User: A tryptophan in a loop marks this site on dephospho-CoA kinase from Bacillales. What does a minibinder need here?
The target sequence: MGKKVKIEDYNPDWAREFQQEKARIVEVLKNYSLFVEHIGSTSVKGLGAKPILDIMAGVQHLDEADMFIEPLKSIGYEFVLHKEFPERRFFRKGQWRAGTHHLHIYKYGSEQWKNQLSFRDYLRSHPDVRRQYQELKLSLAQKHPADIVGYTNAKAPFILNVIESANGG
The starting binder, 64 residues: MSKRKRDRRRRLRRLFRAAQAFLPQDFDEFLDDEGREGGERGRAAFRRFLERFREYYELAEADQ

This is the structural model for those sequences.
Amino acid sequence: MGKKVKIEDYNPDWAREFQQEKARIVEVLKNYSLFVEHIGSTSVKGLGAKPILDIMAGVQHLDEADMFIEPLKSIGYEFVLHKEFPERRFFRKGQWRAGTHHLHIYKYGSEQWKNQLSFRDYLRSHPDVRRQYQELKLSLAQKHPADIVGYTNAKAPFILNVIESANGG
Amino acid sequence: MSKRKRDRRRRLRRLFRAAQAFLPQDFDEFLDDEGREGGERGRAAFRRFLERFREYYELAEADQ
């Protein structure tokens, strides 16, 4: 039943698709103060990625996301409970392999929020590190096609080094 | 407690929290595919992985 992760070359349409989806999210949640960011590998020009748009919304209080379920459902998002990550609320949209969107809700200014942006921004400004990350992801997807723990363990040191470098450490 | 030991603990907490921000995305990517739901075995393995991260964090915090 396992399916290999397929990484595609960077697609410039991902940035445009993000802006369109951001507009939809902001409209249905217009009564809330949101900070919406394109994150993950599709947010980095020149970085190949699985074609899943990772979108992060920062909120003042995480429990506001309970009120997002029905408005987001109206534009195709399903709330998915991942109790393993209590500081995040997660919504997904789209068909398998056909432009899935992932919406991550974090408290604005939290460490999770900051680390997502620091990682993204560092890769955006460091082409050599971006290429190293691309090569690492391709290698790990080949080596660990159905092993999420092995994949994650092998990626974590790279991500930590980037975050540390971004913060001057 | 020495300054060097206190600085190391602070650095370890930062690194752990940074890694924690990206673990959900890996989880989501692998579990979003049809036929790669992960099932209970996959989720159990990932929970054990998270538990190891928490144990490492607690050791760094407790100043053993």
């Amino acid at each position: 039943m396992g399916k290999k992760v397929k990484i595609e070359d960077y697609n410039p349409d991902w940035a445009r698709e993000f802006q369109q989806e951001k507009a939809r999210i902001v409209e249905v949640l217009k009564n809330y103060s949101l900070f919406v960011e394109h994150i993950g590998s599709t947010s980095v020009k020149g970085l190949g990625a699985k074609p899943i748009l990772d979108i992060m919304a920062g909120v003042q209080h995480l429990d506001e996301a309970d009120m997002f379920i029905e408005p987001l459902k109206s534009i195709g998002y399903e709330f998915v409970l991942h109790k393993e990550f209590p500081e995040r609320r997660f919504f997904r949209k789209g068909q398998w392999r056909a432009g899935t969107h992932h919406l991550h809700i974090y408290k604005y200014g939290s460490e999770q929020w900051k680390n997502q942006l620091s990682f993204r921004d560092y890769l955006r400004s460091h082409p050599d590190v971006r290429r190293q990350y691309q090569e690492l992801k391709l290698s790990l997807a080949q080596k660990h096609p159905a092993d999420i723990v092995g994949y994650t363990n092998a990626k974590a040191p790279f991500i930590l080094n980037v975050i540390e470098s971004a913060n001057g450490g | 407690m020495s300054k060097r030991k206190r600085d190391r603990r602070r650095r370890l907490r930062r690194l752990f929290r940074a890694a924690q921000a990206f673990l959900p995305q890996d989880f989501d990517e692998f579990l979003d595919d049809e036929g790669r739901e992960g099932g209970e075995r996959g989720r159990a393995a990932f929970r054990r992985f998270l538990e190891r991260f928490r144990e490492y964090y607690e050791l760094a915090e407790a100043d053993q």

Reply: All structures and binding effects here are computed predictions, not laboratory measurements. Each candidate is compared with the baseline, the best design so far. Substituted residues are the binder's, and the partners they touch are the target's.

User: What do E34I, F46N and F49Q do?

Reply: E34 grazes M1 and R97, F46 rests on F85 and I148, and F49 lies against V149, T152 and N153. Predicted affinity is lower, with no reliable placement of the binder. Small amides probably cover this partly hydrophobic surface less well than aromatic rings.

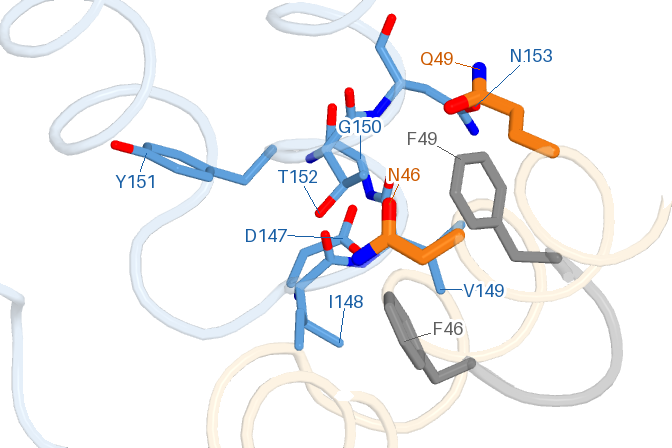
F46N and F49Q near target I148, V149 and T152, with old side chains gray, new ones orange and target residues blue. Throughout, dashed lines are the polar contacts of just the one model drawn; the description keeps to bonds found in a majority of the models.

User: How about A21M and R36P?

Reply: A21 touches Q112 and hydrogen-bonds to Q116 through its backbone; R36 contacts G2 and sits near the similarly positive K50. The pair is predicted to boost binding and becomes the baseline. M21 reaches N115, F119 and I163, while P36 meets W96. Added hydrophobic contact and reduced repulsion may both help.

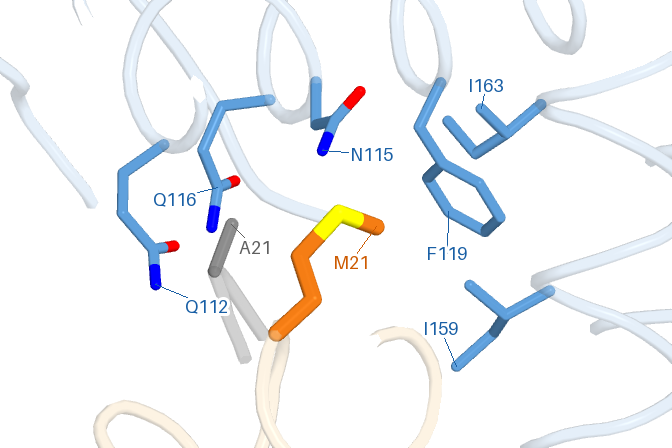
A21M with target N115, F119 and I163.

User: And E37L, R43M and R47Y?

Reply: E37 forms a salt bridge with R97. Both arginines pair with E84, and R43 also hydrogen-bonds to L81's backbone. The predicted effect is strongly negative, and the binding position becomes uncertain, plausibly because these charge pairs all disappear together.

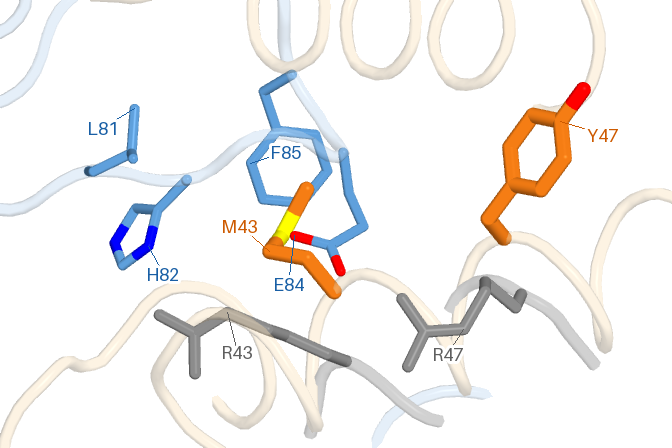
R43M and R47Y beside target L81 and E84.

User: What happens with L15M and R52W?

Reply: L15 nestles against A156, P157 and L160, whereas R52 has no consistent partner. This candidate comes out behind in the prediction. M15 keeps only L160 and W52 finds no lasting contact, suggesting poorer coverage without compensation.

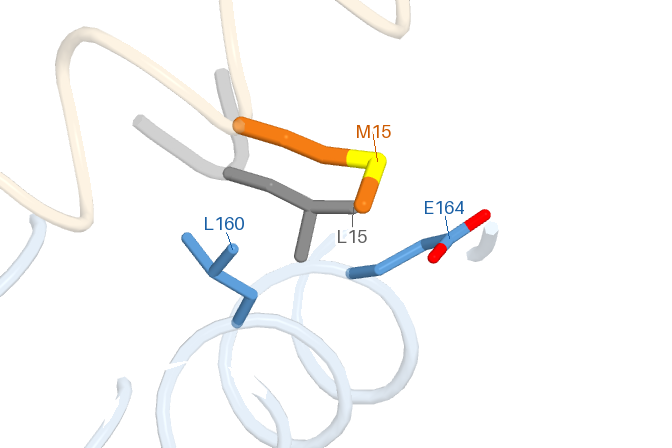
L15M near target L160 and E164.

User: What about D28Y with F49L?

Reply: D28 hydrogen-bonds to H82, pairs with R88 and touches F90; F49 covers V149 and N153. The substitutions are predicted to diminish binding, leaving no dependable model of the complex. Tyrosine cannot replace the carboxylate's charge, though the smaller leucine could also be responsible.

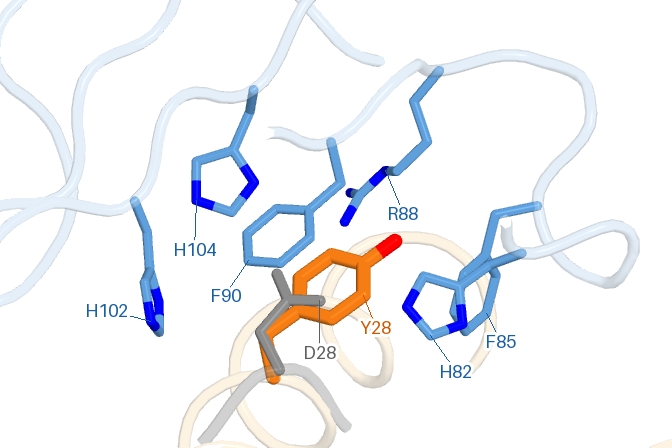
D28Y among target H82, R88 and F90.

User: How do Q20R and L31Y fare?

Reply: Q20 lacks a regular partner, and L31 leans on W96. Predicted affinity is lower. Yet R20 gains a salt bridge with E87, and Y31 adds V80 and H82, so the contacts do not explain the result.

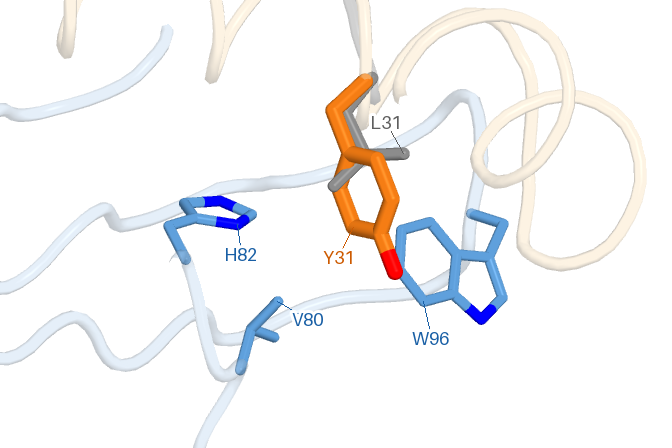
L31Y with target V80, H82 and W96.

User: Suppose we combine L15F, A19M, Q25R and F46R?

Reply: L15 contacts A156, P157 and L160, and A19 skims T152, N153 and A156. Q25 hydrogen-bonds to Q116, while F46 touches E84 and F85. The combination comes out far behind in the prediction, without a trustworthy placement. Crowding or charge on hydrophobic surface could be at fault.

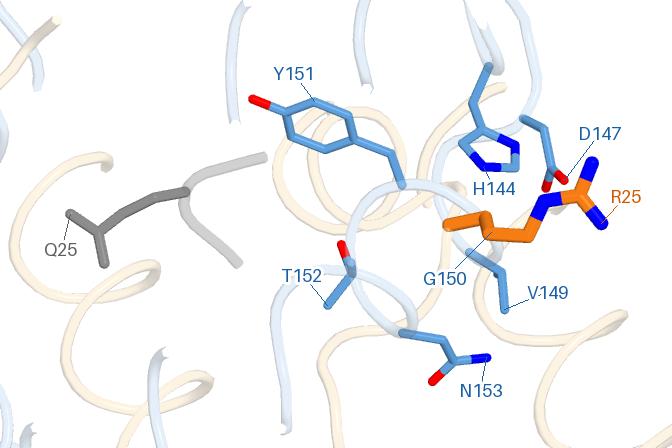
Q25R shown with target Y151, T152 and N153.

User: What follows from F27L, D32L, E34D and R43Q?

Reply: F27 lies on H82 and F85. D32 pairs with R92 and hydrogen-bonds to the backbones of R97 and G99. E34 hydrogen-bonds to R97, and R43 engages L81 and E84. The predicted effect is negative. L27 moves to I148, L32 and D34 make only glancing contact, and Q43 keeps just L81. Lost salt bridges and hydrogen bonds are a likely cost.

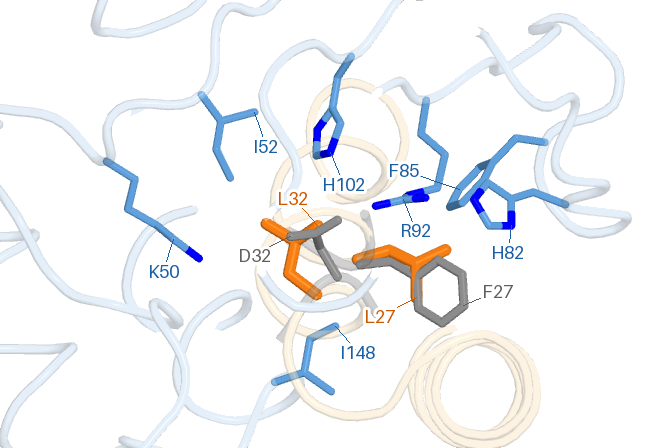
D32L and F27L with target H82, F85, R92 and I148.

User: And R14M with D26L?

Reply: R14 touches L160 and pairs with E164. D26 contacts I148 and Y151, hydrogen-bonds to T152 and pairs with K155. Predicted affinity is lower. Both replacements preserve the nonpolar contacts but lose the polar ones, suggesting that packing alone is insufficient.

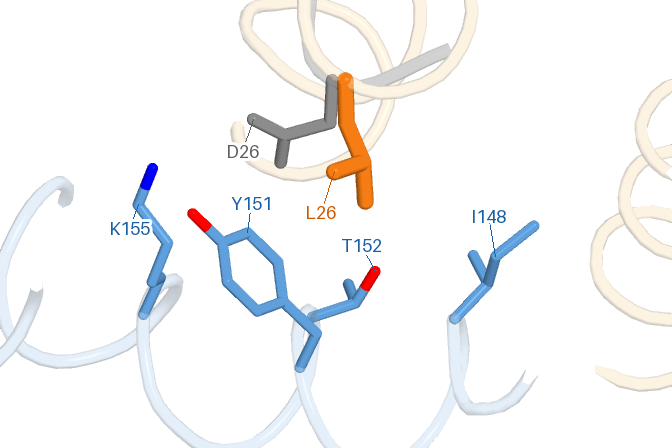
D26L beside target Y151, T152 and K155.

User: What about P24G, Q25M, D32E and D33S?

Reply: P24 sits against F85 and R88, and Q25 hydrogen-bonds to Q116. D32 holds R92, R97 and G99, while D33 pairs with K50. This set comes out ahead in the prediction and is the new baseline. E32 keeps aspartate's partners, adds I52 and W96, and hydrogen-bonds to H102. M25 reaches D54 and H104, while G24 and S33 make little contact. Glutamate's longer reach may help, but no substitution is tested alone.

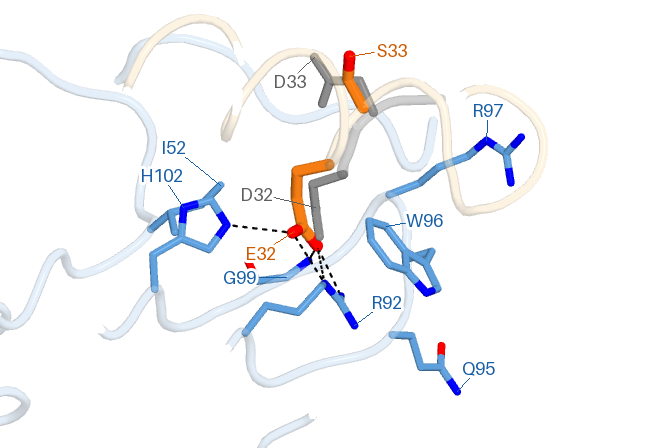
D32E and D33S with target R92, W96, R97 and H102.

User: How do F27L, D28Q, S33A and E34Q compare?

Reply: F27 now contacts I148 and T152, and D28 pairs with R88 beside F90. S33 brushes R97, to which E34 hydrogen-bonds. The predicted effect is negative. L27 shifts to H82 and F85, and A33 and Q34 hardly engage. Q28 hydrogen-bonds to H82 but loses the R88 salt bridge, again hinting that this charge matters.

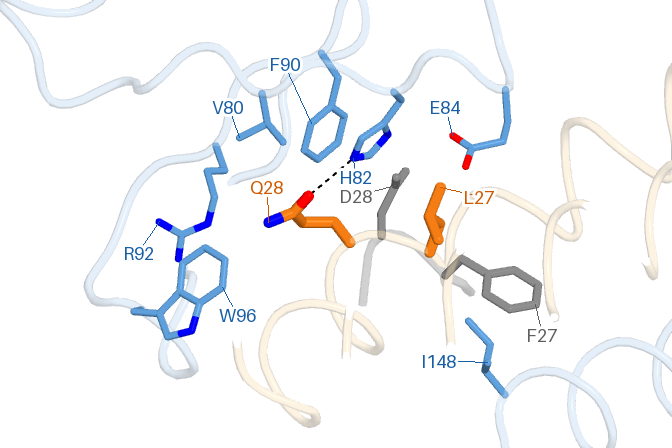
D28Q and F27L with target H82, F90 and R92.

User: What do F16Y, R47E and F53M bring?

Reply: F16 rests on L160, R47 pairs with E84, and F53 touches A156. Predicted affinity is higher, so these carry forward into the baseline. Y16 keeps L160, M53 has no stable partner, and E47 faces the like charge of E84. Those contacts do not account for the gain, though binder L31 meeting W96 and binder F46 meeting T152 might contribute.

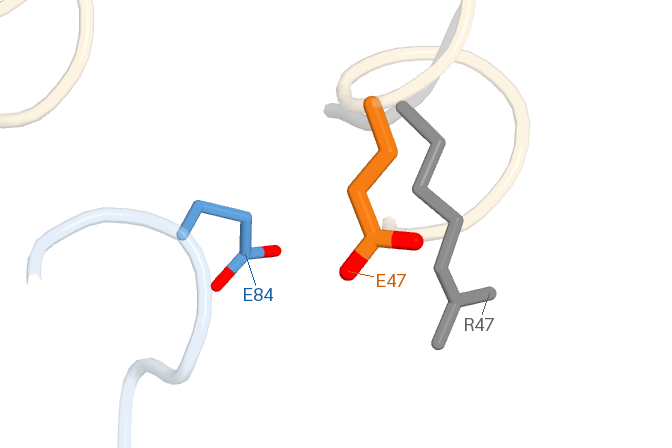
R47E beside target E84.

User: Consider A18W, L23H, D26I and E32Y.

Reply: A18 touches I163, L23 covers T152 and A156, D26 pairs with K155, and E32 engages R92, H102 and the W96 loop. They are predicted to diminish binding sharply. The binder shifts: W18 adds N115 and L160, H23 turns toward H82, I26 touches T152, and Y32 moves to K3, K50 and I52. Added bulk and lost acidic anchors probably combine.

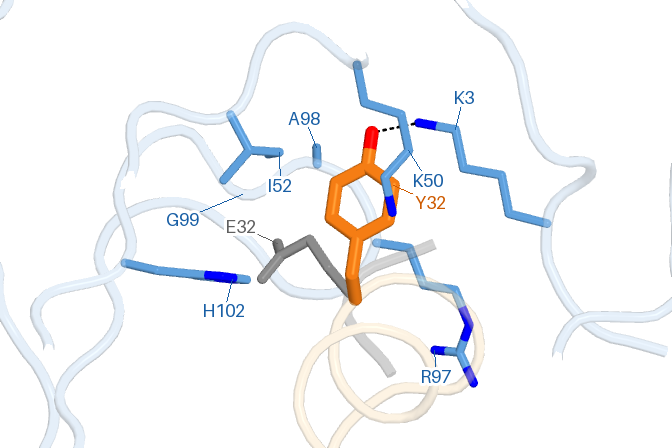
E32Y with target K3, K50 and I52.

User: And Y16K, E34D and P36Y?

Reply: Y16 lies on L160, E34 pairs with K4 and hydrogen-bonds to R97, and P36 meets W96. Predicted affinity is much lower. K16 scarcely reaches L160, D34 keeps R97 but loses K4, and Y36 stays on W96. Reduced packing and a shorter acid may explain part of the drop.

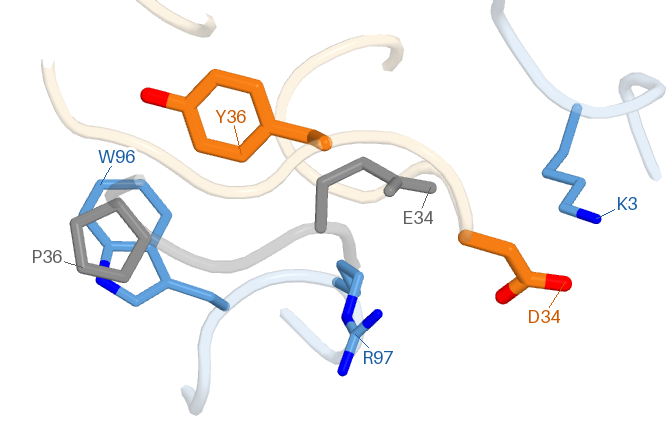
E34D and P36Y near target W96 and R97.

User: What about G38E and A45R?

Reply: G38 has no persistent contact, and A45 only skims V149. The predicted effect is about neutral, so the baseline stays. E38 remains unpartnered and R45 just grazes A146 and V149, suggesting that both are peripheral.

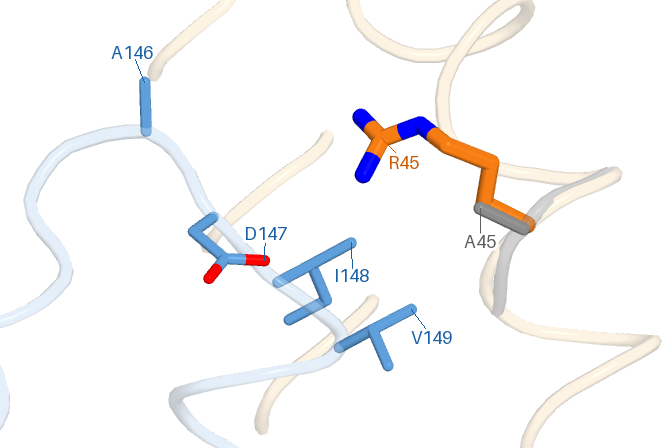
A45R near target A146 and V149.

User: How do R17H, F22P, D26Y and L31Y fare?

Reply: R17 pairs with E111, and F22 fits against Q116, F119, I159 and I163. D26 pairs with K155, and L31 touches W96. This candidate comes out far behind in the prediction. The binder repositions, with H17 merely touching E111, P22 against A156, I159 and L160, Y26 brushing T152, and Y31 adding V80. Proline probably distorts the helix, compounding the lost ring and salt bridges.

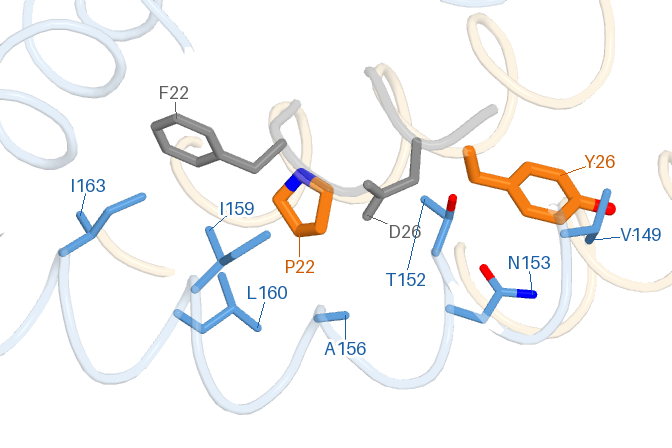
F22P and D26Y with target T152, I159 and L160.

User: And R11K, R17Y, L23N and S33Q?

Reply: R11 pairs with E164 and R17 with E111; L23 covers T152 and A156, and S33 grazes R97. The predicted effect is strongly negative. K11 keeps its salt bridge, but Y17 loses E111, N23 retains only T152, and Q33 makes only light contacts. The losses at 17 and 23 seem the likeliest causes.

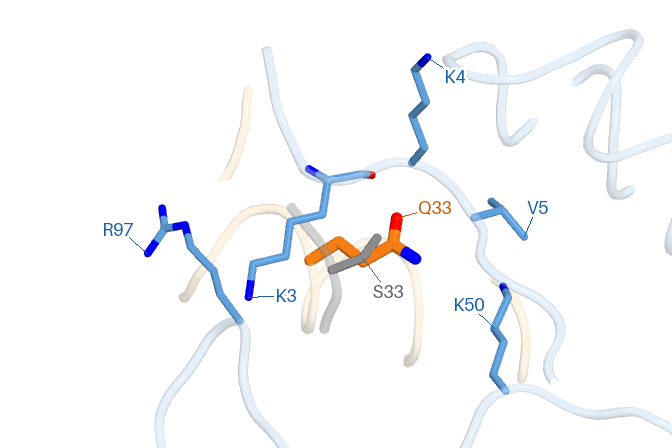
S33Q near target K4, K50 and R97.

User: Which design is best overall, and what does this target want?

Reply: The best carries F16Y, A21M, P24G, Q25M, D32E, D33S, R36P, R47E and F53M, and its predicted affinity is far higher than the start's.
Its sequence: MSKRKRDRRRRLRRLYRAAQMFLGMDFDEFLESEGPEGGERGRAAFERFLERMREYYELAEADQ

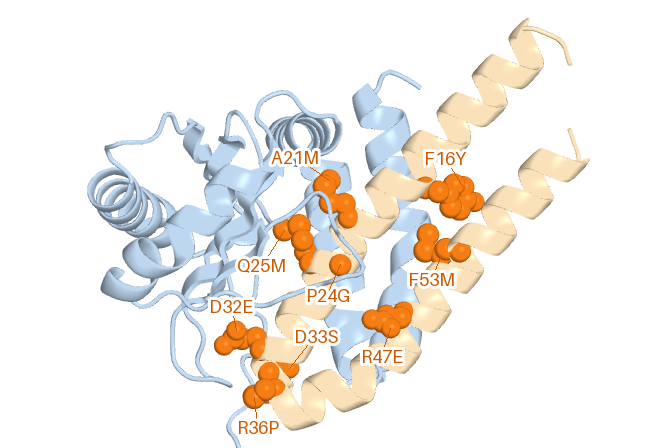
The whole final complex, with the target pale blue, the binder pale orange and side chains that differ from the start as orange spheres.

Reply: The predictions favor hydrophobic binder residues along the target's helices: L15 and Y16 on L160, M21 by N115, F22 on F119, I159 and I163, and L23, F46 and F49 around T152. Binder L31 and P36 cover target W96.

They also favor binder acids facing target bases: D26 with K155, D28 with R88, E32 with R92 and E34 with K4. Binder R11, R17 and R43 complement target E164, E111 and E84.

Substitutions always come in groups, so individual roles remain inferences. With that caveat, the predictions argue against trading those charges for neutral bulk, making the hydrophobic core of the interface polar, or putting proline at binder position 22.